Engineer: How does a nanobody hold on to a helical surface where exposed hydrophobic side chains lie among arginines and lysines? Oily groups favor burial, while charges need water or a partner. The target is a hydrogenase maturation protease from Candidatus Kryptonia.

Target sequence: MKGNREKNFLIVGVGNVFRGDDAVGILIARFLKRCFKENVKIIGVETSFDELIQFFGDYDLIIFIDAIKSGEKPGKIYRLKFGVDKIPAQLEFFSTHSVGLIEYIEIAKALGKLPKELIIYGIVGKDFDVGSSISSEVRVSCKEIIREILSEIGA

Starting nanobody: QVQLQESGGGLVQPGGSLRLSCAASGRSVDSDPTSWFRQAPGKEREFVATAVFYNGRTFYADSVQGRFTVSRDNAKNTVYLQMNSLKPEDTAVYYCAIHDIDNDDLDADYWGQGTQVTVSS

Backbone model:
Amino acid sequence: MKGNREKNFLIVGVGNVFRGDDAVGILIARFLKRCFKENVKIIGVETSFDELIQFFGDYDLIIFIDAIKSGEKPGKIYRLKFGVDKIPAQLEFFSTHSVGLIEYIEIAKALGKLPKELIIYGIVGKDFDVGSSISSEVRVSCKEIIREILSEIGA
Amino acid sequence: QVQLQESGGGLVQPGGSLRLSCAASGRSVDSDPTSWFRQAPGKEREFVATAVFYNGRTFYADSVQGRFTVSRDNAKNTVYLQMNSLKPEDTAVYYCAIHDIDNDDLDADYWGQGTQVTVSS
């Protein structure tokens, strides 16, 4: 019976559609949701993770997609496996609340609610101004992240 | 301009088979996720299958898993949905779609006009 149980996935796009490159996580989540509708669990989070934390442990894999502020080149992609990869301290994951994405994941860990595997895709943004559209550098990176996610969840 | 045309629908008895075709122009079926959806009267459009031909990944709704198969013919730029062991619940208009991964705002999908599949005794 090895291989009969399919992985249970959750994809979480994080951001704010009204603030330039901070829309990236939400746009990627919307794209993937149009590909699958409800067949794959895909959500966008613009405000709070509070109601989701209790369900994280129900998944084999959770993938977060979030824009980051950094002095690095816009469009740079980080793929970070939580608990395995060292998360550079200088990366500022965009927060939808007073608690950032990394701190929220640490809270979930302390509550014993982590999934078996947790991956964070961070995209270095260029412009976070109200009313701005996605920058060209970030748009190119969206395509790359979508391709990687489609490879990861199709196994 | 991207255009999709479905064909191959029809009337079939329960337990029968049909192969739907989706002929695409304006974009390669290998470039983007390509999906099949269906819509029965009075119901919302329902996911059937998605193929990512460039990496060989395929995804099926639970209701069709093991009965339906997605494939393609690159020379014809055409996607196929092989439907076996058809049930009355499979009765719907079937649509193919290309989800444009290169679109600036990731909000461009291209849809065909649909082809009717009727499974009736």

Analyst: The target's helices present F31, C35, I146 and L150, bordered by R34, R139, K143 and R147, with F36 on an adjoining loop. Nanobody numbering is sequential along the chain. All structures and outcomes here are computed predictions of the interface, not measurements.

Engineer: What does Y54R do in the binder's CDR2?

Analyst: It is expected to help, and becomes the current lead. The tyrosine lay against target R147, whereas the arginine finds no lasting partner. Binder P33 and F53 now reach target L150, and binder V52 reaches target F36, although salt bridges from CDR3 are lost. The benefit may come from the neighbors settling onto hydrophobic surface.

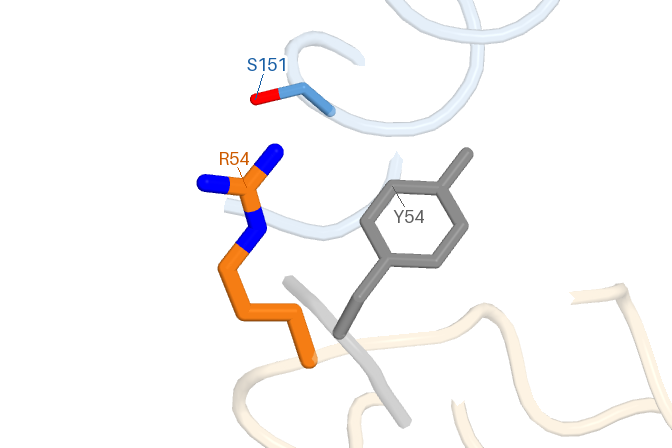
Y54R near target S151, with the old binder laid onto the new pose, the old side chain gray, the new one orange and the target blue. Each close-up shows one of several predicted models, with close polar atoms joined by dashes; a bond that most other predictions lack is treated as absent in the text.

Engineer: And H99D/N103E/D104Y/D109W in CDR3?

Analyst: The modelled interface deteriorates sharply, leaving no reliable pose. In the current lead, binder H99 rests on target F31 and C35, while binder D104 and D109 pair with target K143 and R34. Putting charge against hydrophobic surface while removing those salt bridges could be costly, but the individual effects cannot be separated.

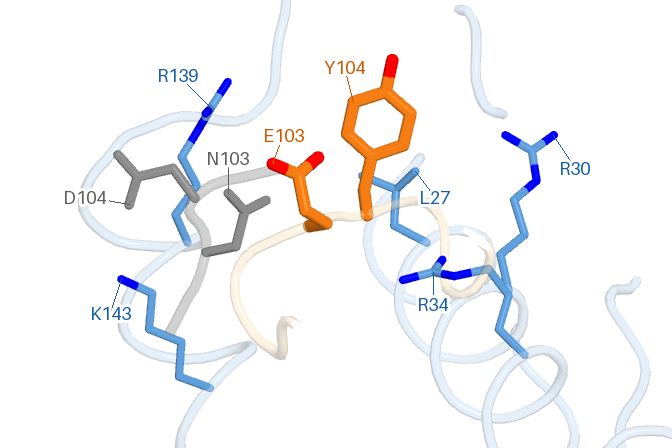
D104Y and N103E laid onto the earlier pose, with target R34, R139 and K143.

Engineer: What about D102I, in the same loop?

Analyst: It is predicted to be severely damaging, and the binder cannot be placed with confidence. The aspartate forms a salt bridge with target R147 and a backbone hydrogen bond to target K143. Isoleucine cannot replace the charge pairing, which suggests this basic edge needs the carboxylate.

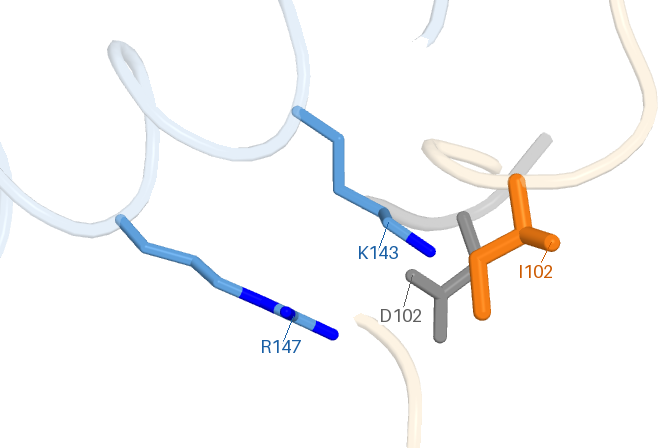
D102I beside target K143 and R147.

Engineer: How does A108V fare in CDR3?

Analyst: It is expected to hurt. Alanine and valine both only graze target R34, so the contacts do not explain the loss. The current lead keeps its alanine.

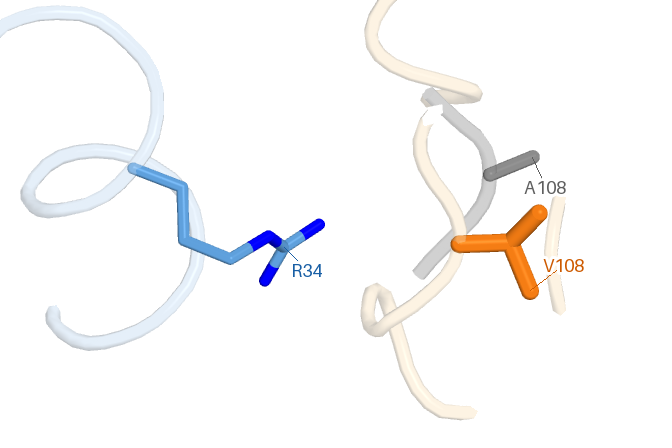
A108V beside target R34.

Engineer: What happens with T34V/V52L/N55Y/N103S, across all three CDRs?

Analyst: The modelled interface improves, making this the current lead. Binder L52 keeps the valine's contacts with target F36 and L150 and extends to I153. Binder N55 had no stable partner, but the tyrosine lies on target L150, S151 and G154 and hydrogen-bonds to the R147 backbone. Binder V34 makes no lasting contact, and S103 only brushes target K143. Fuller CDR2 coverage is a plausible cause, though no edit is isolated.

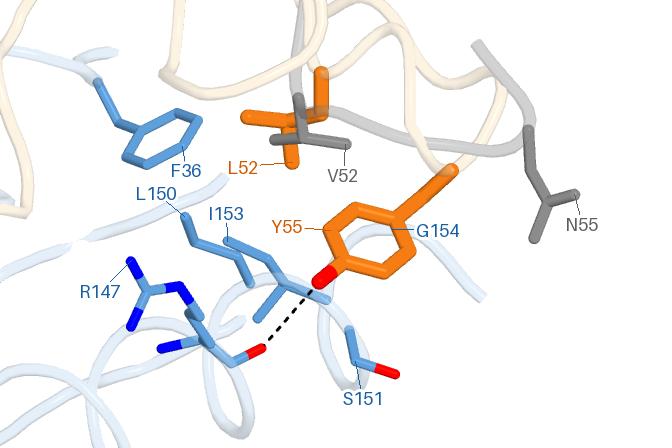
V52L and N55Y with target F36, R147, L150, S151, I153 and G154.

Engineer: Suppose we take F59L/I101T/D105L/D107L, in CDR2 and CDR3?

Analyst: That variant is less likely to bind, by the model. Binder L59 loses the phenylalanine's reach to target V40, and T101 keeps target F31 and I146 but loses K143 and R147. Binder L105 exchanges a salt bridge with target R139 for packing against L27, while position 107 stays peripheral. The new hydrophobic contact may not repay the lost coverage and charge pairing.

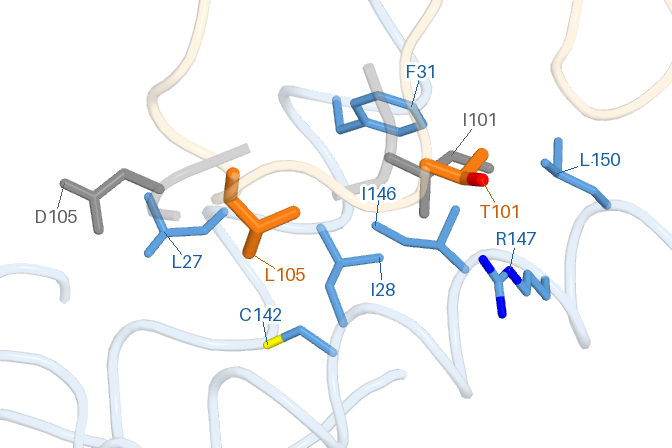
I101T and D105L with target L27, F31, I146 and R147.

Engineer: And S35N/Y55I/F59W/S103G, spread over the three loops?

Analyst: The set is expected to hurt badly, and no dependable pose emerges. Isoleucine lacks the hydroxyl and flat ring of binder Y55. Tryptophan may crowd the space where binder F59 meets target F36, V40 and I153. Binder S35 and S103 had only marginal contacts, but any of these edits could contribute.

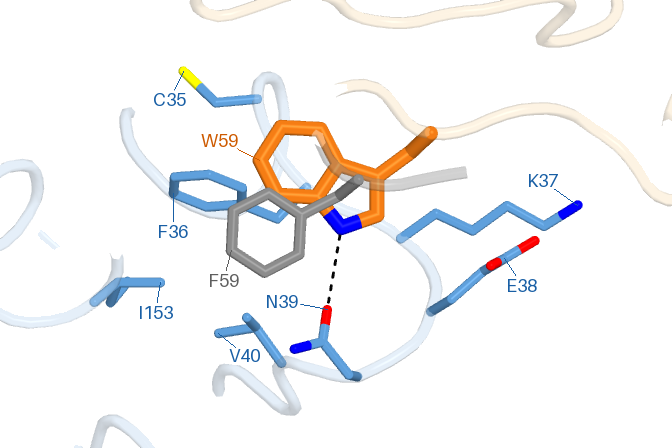
F59W with target F36, N39, V40 and I153.

Engineer: What comes of Y55N/H99N/I101L/L106F, in CDR2 and CDR3?

Analyst: The modelled interface deteriorates, and the pose shifts. Binder N55 hydrogen-bonds to target S151 but gives up the tyrosine's broad packing. Binder N99 and L101 keep their predecessors' partners. Binder F106 leaves target L27 and I28 and extends toward I134, R139, C142 and K143. Losing the ring at 55 may matter, though the shift complicates that reading.

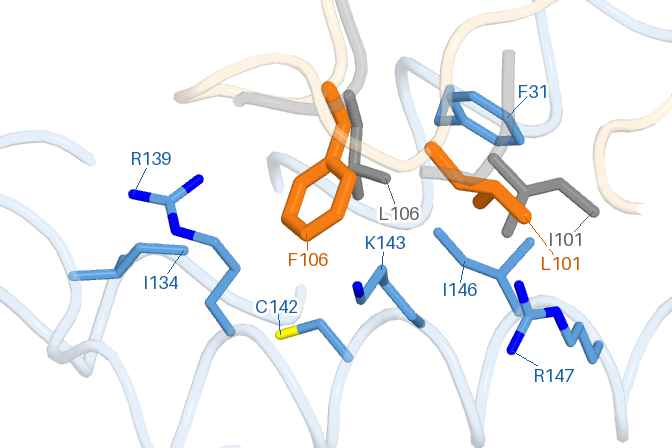
L106F and I101L with target F31, I134, C142 and I146.

Engineer: How about R57W/I101Y, in those same loops?

Analyst: The pair is predicted to be highly damaging, and the binder docks differently. Binder R57 had a salt bridge with target E6 and a hydrogen bond to the I153 backbone. The tryptophan instead lands on target F31, C142, K143 and I146, largely where binder I101 sat, while Y101 moves toward target L27 and R30. Large aromatics can find hydrophobic surface, here apparently at the expense of the original arrangement.

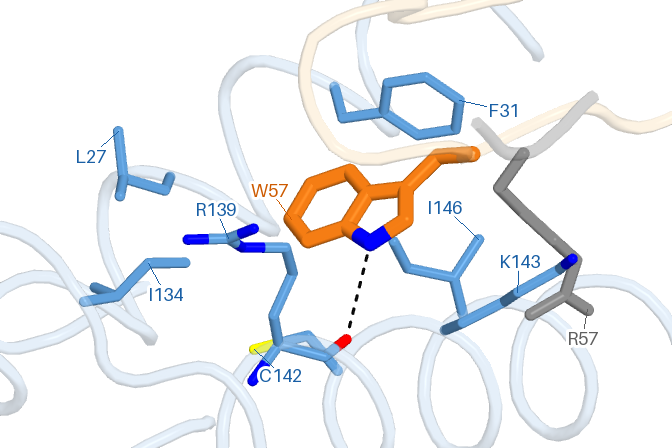
R57W with target F31, C142, K143 and I146, the old binder laid onto the new pose.

Engineer: What does L106Y do alone in CDR3?

Analyst: It is predicted to be tolerated, with no clear gain, so leucine stays. The tyrosine keeps target L27, F31 and I146 and the backbone bond to R34. It loses target I28, but adds packing around I134 and C142 and a hydrogen bond to the R139 backbone. Binder D104 meanwhile loses its backbone bond to target R139, so the changes may cancel.

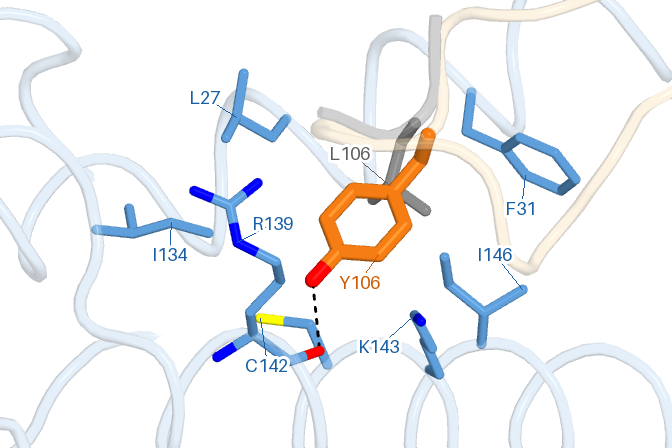
L106Y with target L27, F31, I134, R139, C142 and I146.

Engineer: And D100R, reversing a charge in that loop?

Analyst: The modelled interface is about as good as before, and the current lead stands. Either side chain only skims target F31. Binder D104 and D107 gain salt bridges while D102 and D105 lose theirs, which looks like a reshuffling of charge pairs without net benefit.

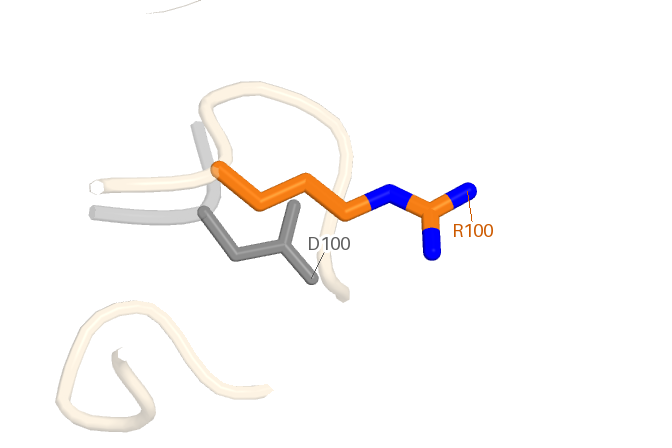
D100R, with no target residue close enough to be drawn.

Engineer: What about P33L/D100E/L106Y/D107A, in CDR1 and CDR3?

Analyst: This variant is far less likely to bind, by the model, and has no trustworthy pose. Binder P33 nestles against target F31, C35 and L150, and leucine would add bulk while releasing proline's constraint on the backbone. Since L106Y is tolerated alone and binder positions 100 and 107 are peripheral, P33L is a reasonable suspect, though the combination could be responsible.

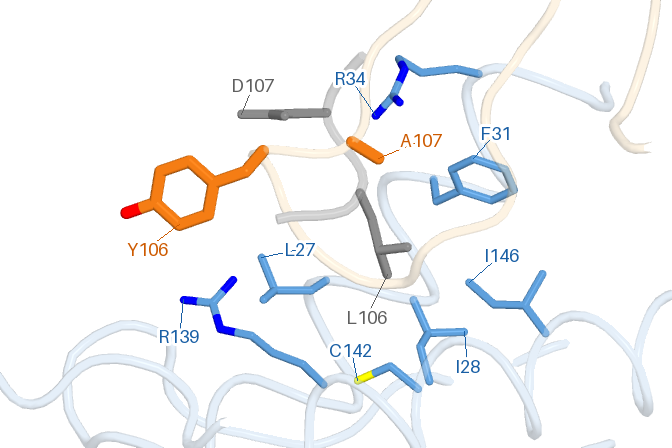
L106Y and D107A laid onto the earlier pose, with target L27, F31, R34 and I146.

Engineer: How does L52I/S103N compare, in CDR2 and CDR3?

Analyst: It is predicted to be neutral, so neither edit is kept. Isoleucine covers target F36, L150 and I153 just as leucine does, and binder position 103 remains at the fringe of target K143. Either branched shape seems to fit this hydrophobic patch.

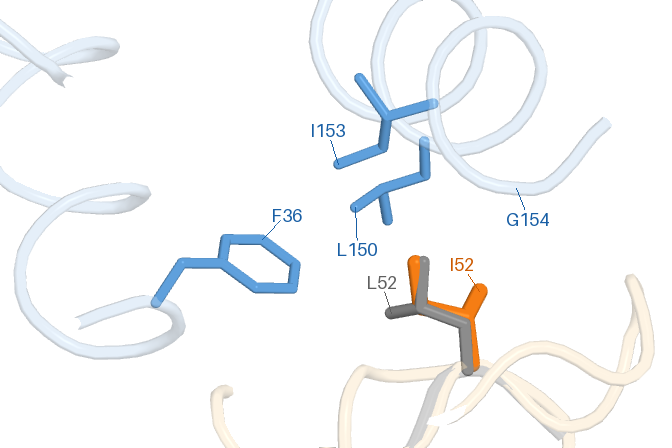
L52I with target F36, L150, I153 and G154.

Engineer: And L52G/Y55W/S103N/D105N, again in those loops?

Analyst: The modelled interface deteriorates greatly, with a shift in pose. Glycine at binder 52 gives up almost all the leucine's packing. Binder W55 rests on target R147, without the tyrosine's hydrogen bond or its contact with L150, S151 and G154. Binder N105 cannot form the salt bridge to target R139, and N103 has no stable partner. Weaker CDR2 packing and the lost charge probably both count.

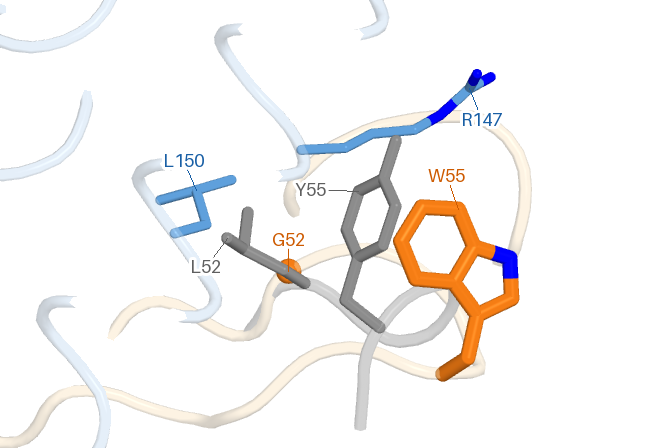
Y55W and L52G with target R147 and L150, the old binder laid onto the new pose.

Engineer: What does D100Y/A108I do within CDR3?

Analyst: It is predicted to be advantageous and becomes the current lead. Yet binder position 100 still only skims target F31, and 108 only grazes target R34. Binder F37 gains packing on target K37, and binder D104 on target R139, while other contacts fade. An effect on loop shape is possible, but the contacts give no clear explanation, and neither edit can be credited alone.

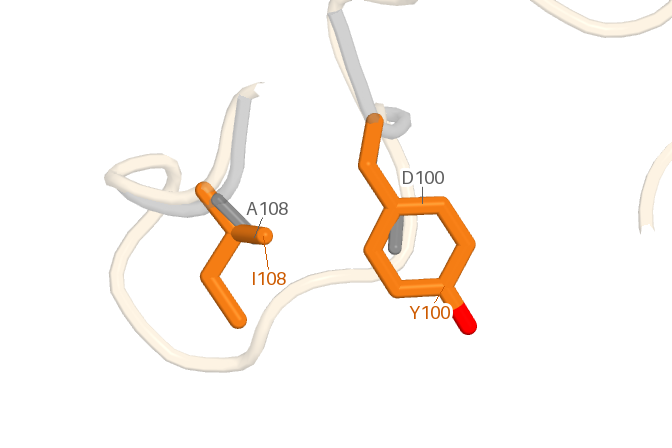
D100Y and A108I, with no target residue close enough to be drawn.

Engineer: What about R57V in CDR2?

Analyst: It is expected to hurt severely, leaving no credible pose. The arginine lies along target G154 and hydrogen-bonds to the backbone of I153. Backbone carbonyls at a helix end welcome a positively charged donor, and valine has neither the reach nor the polarity, which may explain the loss.

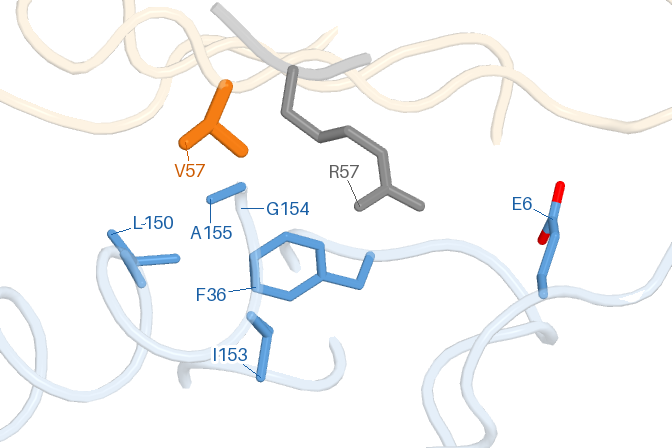
R57V with target E6, I153, G154 and A155.

Engineer: And T50E/L52M/I101V/D102E, in CDR2 and CDR3?

Analyst: The model makes binding much less likely and settles on no convincing pose. Binder T50 hydrogen-bonds to the backbone of target C35 and sits against F36, a setting that probably suits glutamate poorly. The other edits reshape the packing at binder 52 and 101 and lengthen the acid that pairs with target R147. Their shares of the loss are unresolved.

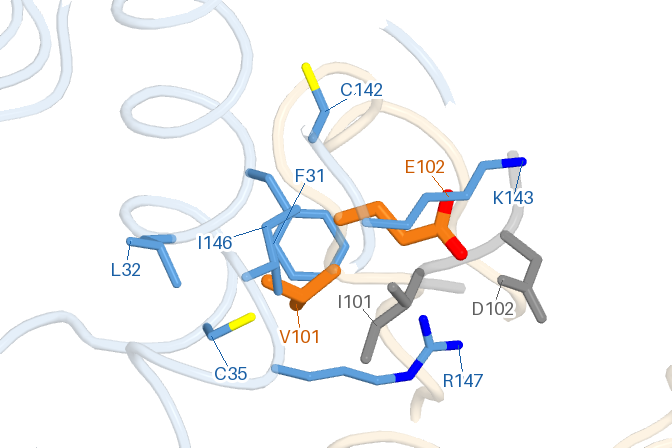
I101V and D102E laid onto the earlier pose, with target F31, K143, I146 and R147.

Engineer: How does Y100L/I108L fare in CDR3?

Analyst: It is predicted to be damaging. Both leucines stay as marginal as the residues they replace, near target F31 and R34. Binder P33 loses its packing on target F31, and binder Y55 its bond to the target R147 backbone. That suggests an indirect effect, although the local contacts do not account for it.

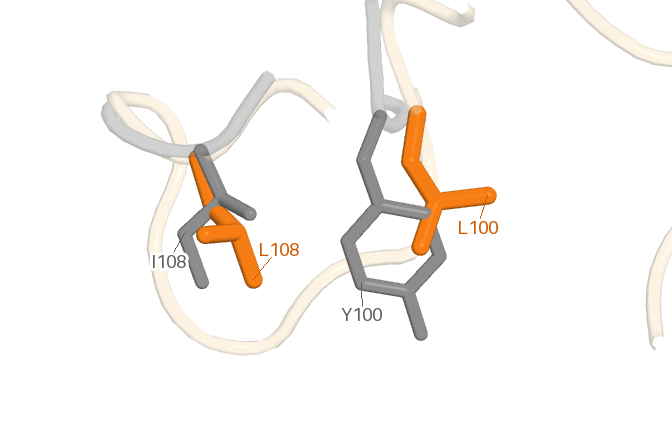
Y100L and I108L, with no target residue close enough to be drawn.

Engineer: Which design comes out best overall?

Analyst: The one carrying T34V/V52L/Y54R/N55Y/D100Y/N103S/A108I. It has a confidently modelled interface and is far more likely to bind than the start, by the model.

Final nanobody: QVQLQESGGGLVQPGGSLRLSCAASGRSVDSDPVSWFRQAPGKEREFVATALFRYGRTFYADSVQGRFTVSRDNAKNTVYLQMNSLKPEDTAVYYCAIHYIDSDDLDIDYWGQGTQVTVSS

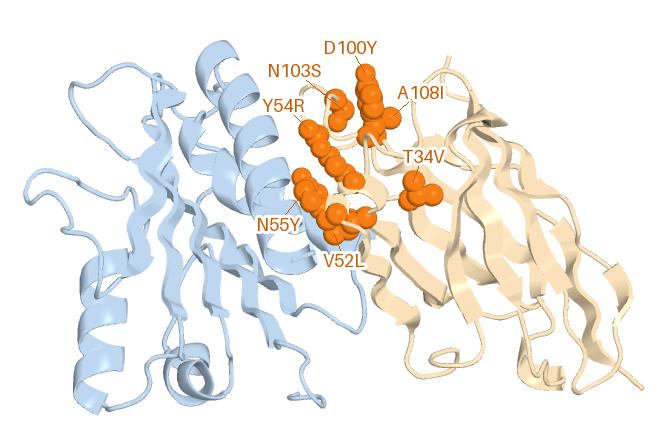
The final complex, with the target pale blue, the binder pale orange and side chains that differ from the start as orange spheres.

Engineer: So what does this target want from a binder?

Analyst: The predictions favor close hydrophobic packing with polar anchors around it. Binder P33, H99, I101 and L106 cover the surface around target F31, with tyrosine also acceptable at 106. Binder F59 and a leucine or isoleucine at 52 cover target F36, while Y55 lies across target L150 and S151. Small, polar binder T50 bonds to the target C35 backbone.

At the rim, they favor the long donor R57 at the target's helix end, and binder aspartates 102, 105 and 109 facing target R147, R139 and R34. Single edits support binder 57 and 102 most directly, while much of the rest is inferred from grouped edits. Binder R54 and the Y100/I108 pair are also favored despite little direct contact.

The predictions disfavor replacing the charged anchors with hydrophobic side chains, shrinking the packing residues, or putting acids against the hydrophobic center. Nor do they reward bulk for its own sake, since a larger ring can touch more of this target without improving the modelled interface.